# Design review: a nanobody against a coiled coil domain-containing protein

The target was a coiled coil domain-containing protein from Pseudomonadota.

Target sequence: MADLEHYKAKLNAQLDEWKADLDKMRAKADSKSADARKEMNESIEALESKLAQGRSKLEELRGASTEAFESMRAGANNAWDSIKEAFDKAKSKF

Starting nanobody, numbered sequentially along its chain: DVQLQESGGGLVQAGGSLRLSCAASGSVSLIASMGWWRQAPGKEREFVARIYDNGGTALADSVKGRFTISIDSAENTLALQMNRLKPEDTAVYYCFAIAPRKYWGQGTQVTVSS

Folding the sequences together gives this model.
């Protein structure tokens, strides 16, 4: 019970940090010429998709029974790893 | 899933104005951004404008100062106000949304006569 709540809180905090990173990337792209913005906008769209997938996964966890907790944990960890990798890869373009 | 329905297209003289609307329904809480692309006959689809979930906007350089993008979040309706229209703005205008995948509307025709 307490472990599940701490786990969900940790996942949510990471989404909030990535959302802040995304908002900074959006602002940087807006300051660029049209040609430079095209590749940056493609990266932004991909990160938007990853964050939305993460939010959807977190809602699944919030609705899950405690019996389902361990079976969902690996999938959530994999999803968060995928989001982290996407943000790390995109950083060089910003 | 998200469904998008455009409206407001039509025929207008150069210098005129037109307002496009795009109503979103379905899983709208997952929308990260919405926007508009356009496609003129024989050309590739090109970006026009987008609005983010933080209220920020981006517009193509060719439409800055003439087009304004906005959203009525209570009705989940995206709008594109198009002023000082030029014949080169003639195209089918497509609404899109990221939620989490990319969704497209069916398009609305805008024709600007000289």
């Amino acid at each position: 019970m307490a472990d599940l709540e701490h786990y969900k809180a940790k996942l949510n905090a990471q989404l909030d940090e990535w959302k802040a990173d995304l908002d900074k990337m959006r602002a940087k792209a807006d300051s660029k010429s049209a040609d430079a913005r095209k590749e940056m906008n493609e990266s932004i769209e991909a990160l938007e998709s990853k964050l939305a997938q993460g939010r959807s996964k977190l809602e699944e966890l919030r609705g899950a029974s405690t019996e389902a907790f361990e079976s969902m944990r690996a999938g959530a960890n994999n999803a968060w790893d995928s989001i982290k990798e996407a943000f790390d890869k995109a950083k060089s373009k910003f | 899933d998200v469904q998008l329905q455009e409206s407001g297209g039509g025929l207008v003289q150069a210098g005129g104005s037109l307002r496009l609307s795009c109503a979103a329904s379905g899983s709208v809480s997952l929308i990260a951004s919405m926007g508009w692309w356009r496609q003129a006959p024989g050309k590739e689809r090109e970006f026009v404008a987008r609005i983010y979930d933080n209220g920020g906007t981006a517009l193509a350089d060719s439409v800055k100062g003439r087009f304004t993008i906005s959203i009525d979040s209570a009705e989940n309706t995206l709008a594109l106000q198009m002023n000082r229209l030029k014949p080169e703005d003639t195209a089918v205008y497509y609404c899109f949304a990221i939620a989490p995948r990319k969704y497209w509307g069916q398009g609305t025709q805008v024709t600007v006569s000289s």

All structures and binding effects described here were computed, and none was tested experimentally.

## 1. I98L

I98L altered a CDR3 isoleucine that rested against target E45, E48 and S49. The mutation was predicted to weaken binding greatly, so the starting nanobody remained the working design. The variant could not be placed reliably on the target. Since leucine is equally large and similarly hydrophobic, isoleucine's branching probably mattered.

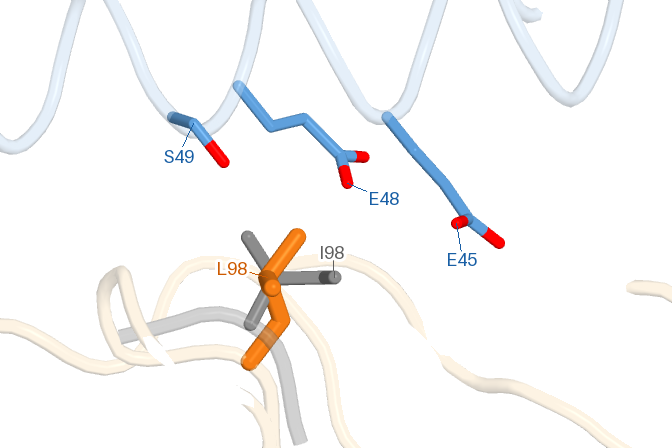
I98L, with the old side chain in gray, the new one in orange and target E45, E48 and S49 in blue. These views use one predicted model apiece and draw its polar contacts as dashes; the text goes by what most predictions agree on, which may be fewer bonds.

## 2. Y52M

In CDR2, Y52M replaced a tyrosine lying against target R26. A large predicted loss ruled it out. No dependable binding arrangement emerged, perhaps because flexible methionine lacks the flat aromatic face that suits arginine.

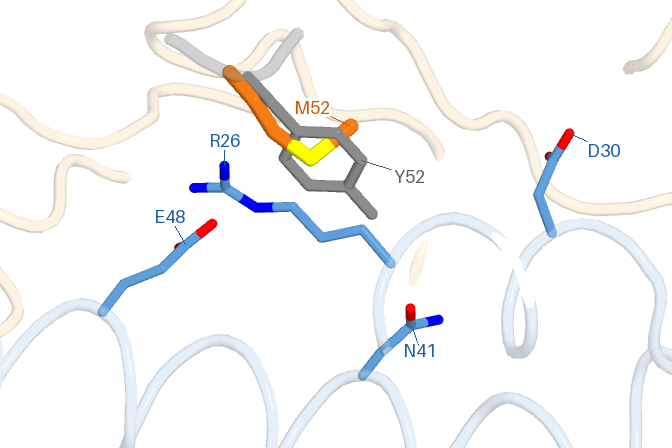
Y52M beside target R26, D30, N41 and E48.

## 3. S29Y+I31F

S29Y+I31F changed two CDR1 residues with no steady target contact. Predicted binding was essentially unchanged, and neither mutation was kept. The new rings also made no consistent contact, so their bulk apparently added nothing.

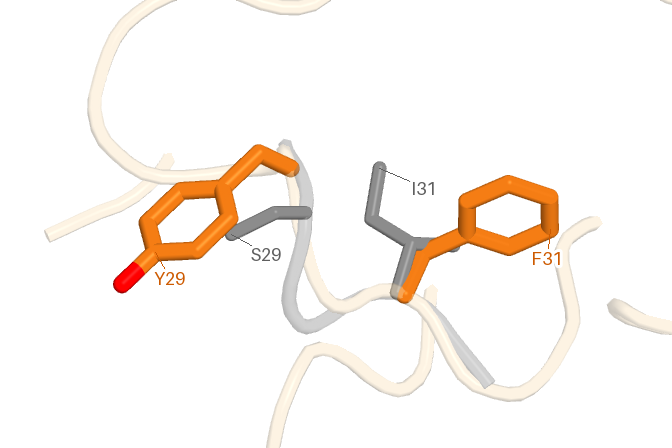
S29Y+I31F, with no target residue close enough to draw.

## 4. K102N

K102N replaced a CDR3 lysine that formed a salt bridge with target E45. It was predicted to strengthen binding greatly, and the variant became the working design.

Binder N102 had no steady partner, but binder L30 now met target R55, and binder A99 and S49 of the target shared a backbone hydrogen bond, as did binder P100 and target Q53. Giving up the salt bridge may have let CDR3 settle better along the helix.

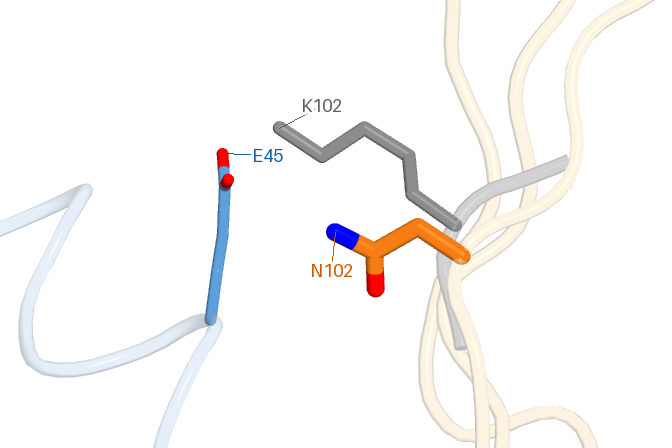
K102N near target E45.

## 5. A32F+P100S

A32F+P100S spanned CDR1 and CDR3. Binder A32 touched target E48 and made a backbone hydrogen bond to R26; binder P100 lay against target A52 and Q53, with backbone bonds to S49 and Q53. The pair brought a predicted gain and was carried forward.

The new F32 kept alanine's contacts and added target K19, L51, A52 and R55, while binder S100 retained only the Q53 bond. Binder R50 switched from target E45 to D30, and binder I98 lost target S49. The ring plausibly helped by covering nonpolar side chains and the carbon stems of charged ones, although neither mutation was tested alone.

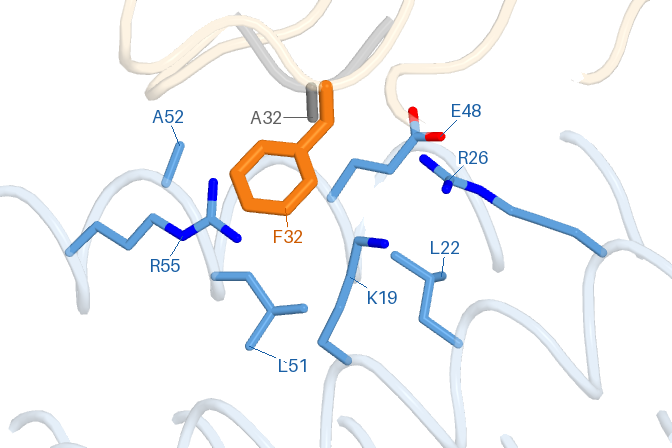
A32F among target K19, R26, E48, L51, A52 and R55.

## 6. F32L+S100W

F32L+S100W replaced that broadly contacting ring and the serine bonded to target Q53. Binding was predicted to weaken, and the working design stood.

Binder L32 no longer reached target L51 or R55. Binder W100 added packing against target A52 and Q53, and binder R50 returned from target D30 to E45. The extra CDR3 contact may not have offset the reduced coverage in CDR1.

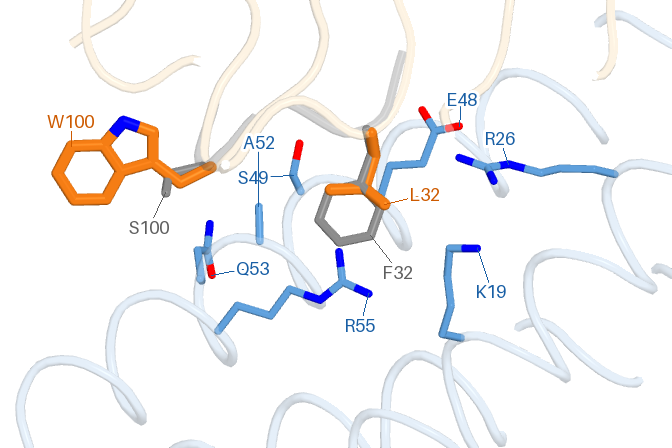
F32L+S100W with target K19, E48, A52, Q53 and R55.

## 7. L30W+A99Y

L30W+A99Y enlarged binder L30, which leaned on target R55 and S56, and binder A99, whose backbone bonded to target S49. The pair was dropped after a large predicted loss. Its position on the target was uncertain; either ring might have crowded the helix.

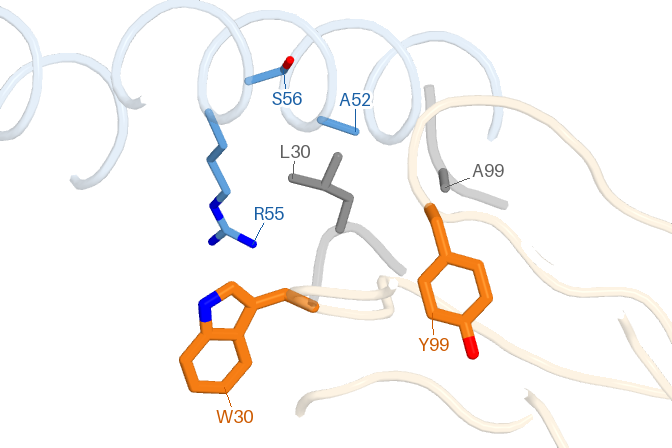
L30W+A99Y near target A52, R55 and S56.

## 8. L30M+F32V

L30M+F32V changed the leucine beside target R55 and S56 and the phenylalanine spanning target K19, E48, L51, A52 and R55. The result was a predicted loss, and neither was retained.

Binder M30 preserved leucine's contacts, but V32 lost target K19, L51 and R55. Binder R50 exchanged target D30 for E45 and E48. As with F32L, a smaller side chain at position 32 was a likely contributor.

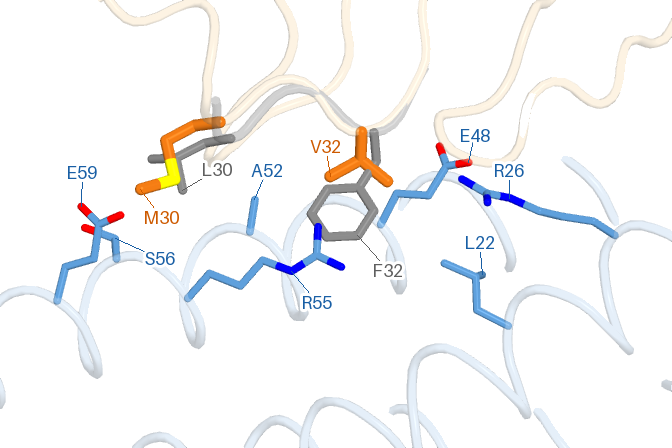
L30M+F32V with target R26, E48, A52, R55 and S56.

## 9. S29Q+D53E

S29Q+D53E altered binder S29, which grazed target R55, and binder D53, which formed salt bridges with target K19 and R26 near the like-charged D23. The variant was predicted to weaken binding sharply and was discarded.

Binder Q29 still only grazed its neighbor, whereas E53 lost target K19 and stayed near D23. Binder L30 lost target R55, and binder F32 lost its backbone bond to target R26. Binder R50 moved from target D30 to E45, and binder I98 regained target S49. The longer acid may have fitted poorly between the basic residues and disturbed CDR1, though its effect was not isolated.

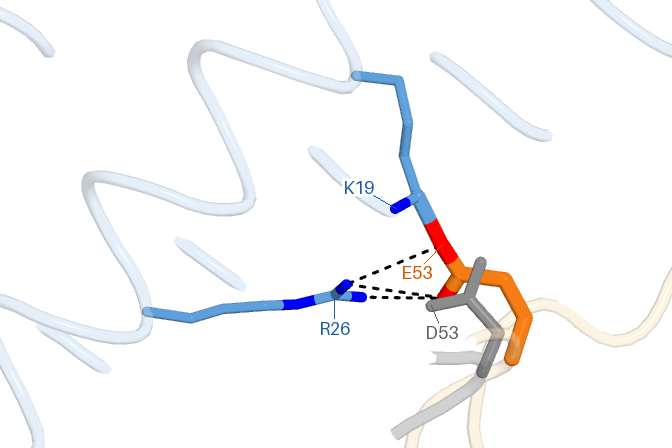
D53E beside target K19 and R26.

## 10. Y52I+S100I

Y52I+S100I replaced the tyrosine against target R26 and the serine bonded to target Q53. A large predicted loss left the working design in place. The complex was too uncertain for contacts to be assigned. Removing the ring could explain this, as with Y52M, but S100I may also have contributed.

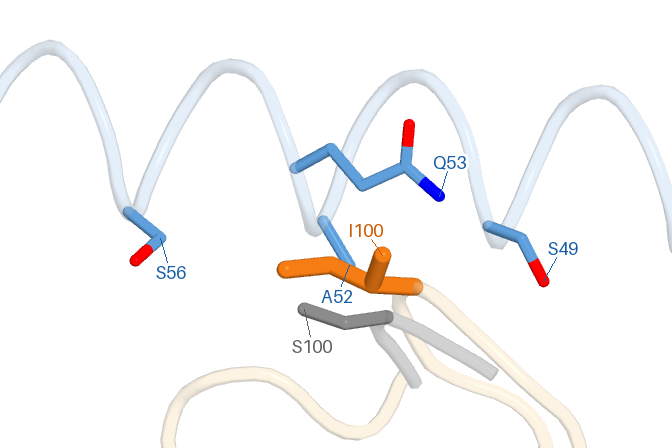
S100I overlaid on the working design's pose, near target S49, A52, Q53 and S56.

## 11. S33F+R50L

S33F+R50L removed a serine hydrogen-bonded to target E48 and an arginine paired with target D30. Predicted binding weakened greatly, and the pair was set aside. The nanobody found no well-defined position, possibly because hydrophobic replacements left these acids without polar partners.

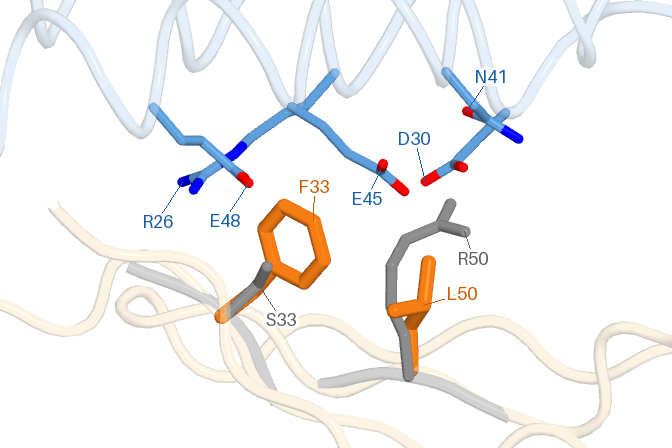
S33F+R50L overlaid on the working design's pose, near target D30, E45 and E48.

## 12. F32E+I98R

F32E+I98R introduced charges at binder F32, which covered the patch around target L51 and A52, and binder I98, which touched target E45 and E48. This produced a large predicted loss and was not adopted. No reliable complex formed. Despite the surrounding charges, these sites probably depended on closely fitted nonpolar surfaces.

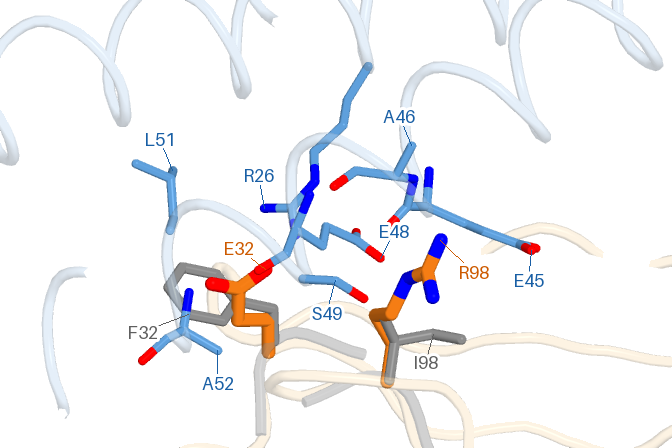
F32E+I98R overlaid on the working design's pose, near target R26, E45, E48, L51 and A52.

## 13. R50N+Y52E

R50N+Y52E changed the CDR2 partners of target D30 and R26, respectively. The variant was rejected on a large predicted loss, and its binding geometry was unresolved. Glutamate could in principle pair with target R26, but losing the ring and a positive charge near several target acids may have outweighed that.

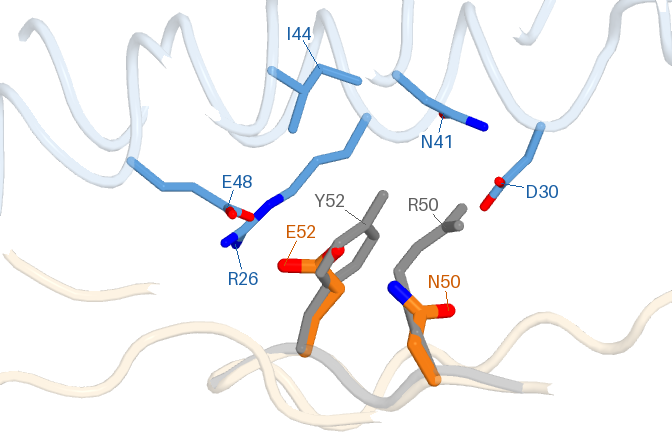
R50N+Y52E overlaid on the working design's pose, near target R26, D30 and E48.

## 14. S29W+A58N

S29W+A58N replaced a CDR1 serine that brushed target R55 and a CDR2 alanine with no steady contact. The pair was predicted to strengthen binding and joined the working design.

Binder W29 made a backbone hydrogen bond to target R55, and binder N58 hydrogen-bonded to target D30. Binder R50 shifted from target D30 to E45, so both acids now had partners. Either mutation could have supplied the benefit, and a backbone bond did not establish a need for tryptophan's ring.

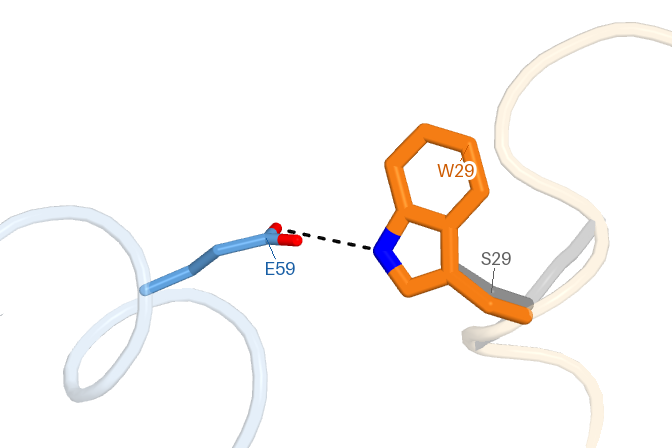
S29W near target E59.

## 15. R50S+A99L

R50S+A99L altered the arginine paired with target E45 and the alanine bonded to target S49. With a large predicted loss, it was not carried forward. The modeled placement was unreliable; a missing salt bridge, crowding at binder position 99 or both could have been responsible.

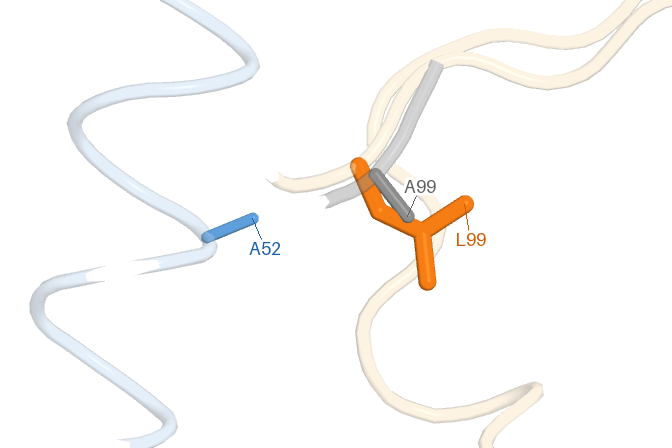
A99L overlaid on the working design's pose, beside target A52.

## 16. T57Y+N58D

T57Y+N58D changed two CDR2 neighbors of target D30: the threonine skimmed it and the asparagine hydrogen-bonded to it. Binding was predicted to weaken greatly, and the working design was retained. No trustworthy arrangement emerged. The new aspartate may have repelled target D30, or the tyrosine may have been too bulky.

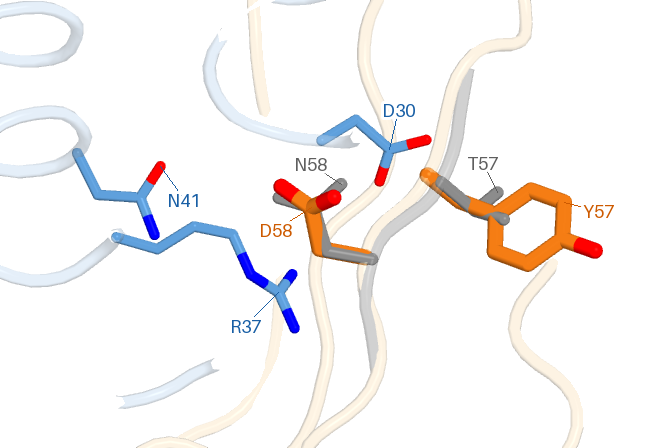
T57Y+N58D overlaid on the working design's pose, near target D30, R37 and N41.

## Final design and target preferences

Variant 14 was the best overall. It carried S29W+A32F+A58N+P100S+K102N, with a confidently modeled interface and a large predicted gain over the start.

Final sequence: DVQLQESGGGLVQAGGSLRLSCAASGSVWLIFSMGWWRQAPGKEREFVARIYDNGGTNLADSVKGRFTISIDSAENTLALQMNRLKPEDTAVYYCFAIASRNYWGQGTQVTVSS

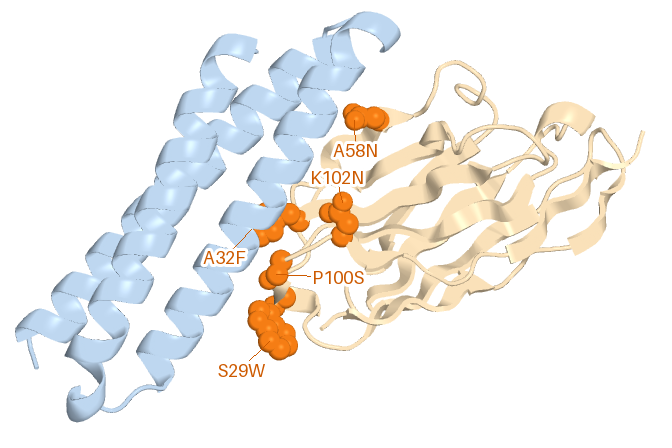
The final complex, with the target in pale blue, the binder in pale orange and the mutated side chains as orange spheres.

The predictions favored shape-matched packing on this charged helical surface. In the binder, that meant aromatic F32 over target L51 and A52, aromatic Y52 against target R26, branched I98 against target E45 and E48, and aliphatic L30 beside target R55 and S56.

Around these, they favored specific polar partners: binder D53, a short acid, for target K19 and R26; binder R50 and S33 for target E45 and E48; and the neutral amides of binder N54 and N58 for target D23 and D30. In CDR3, small A99 and S100 made backbone bonds to the helix, and asparagine was preferred to lysine at position 102.

The predictions argued against leucine at binder position 98 and against removing the ring at 52. On evidence from paired mutations only, they also disfavored shrinking or charging binder F32, lengthening D53, replacing R50, adding bulk at 33 or 99, and placing an acid at 58.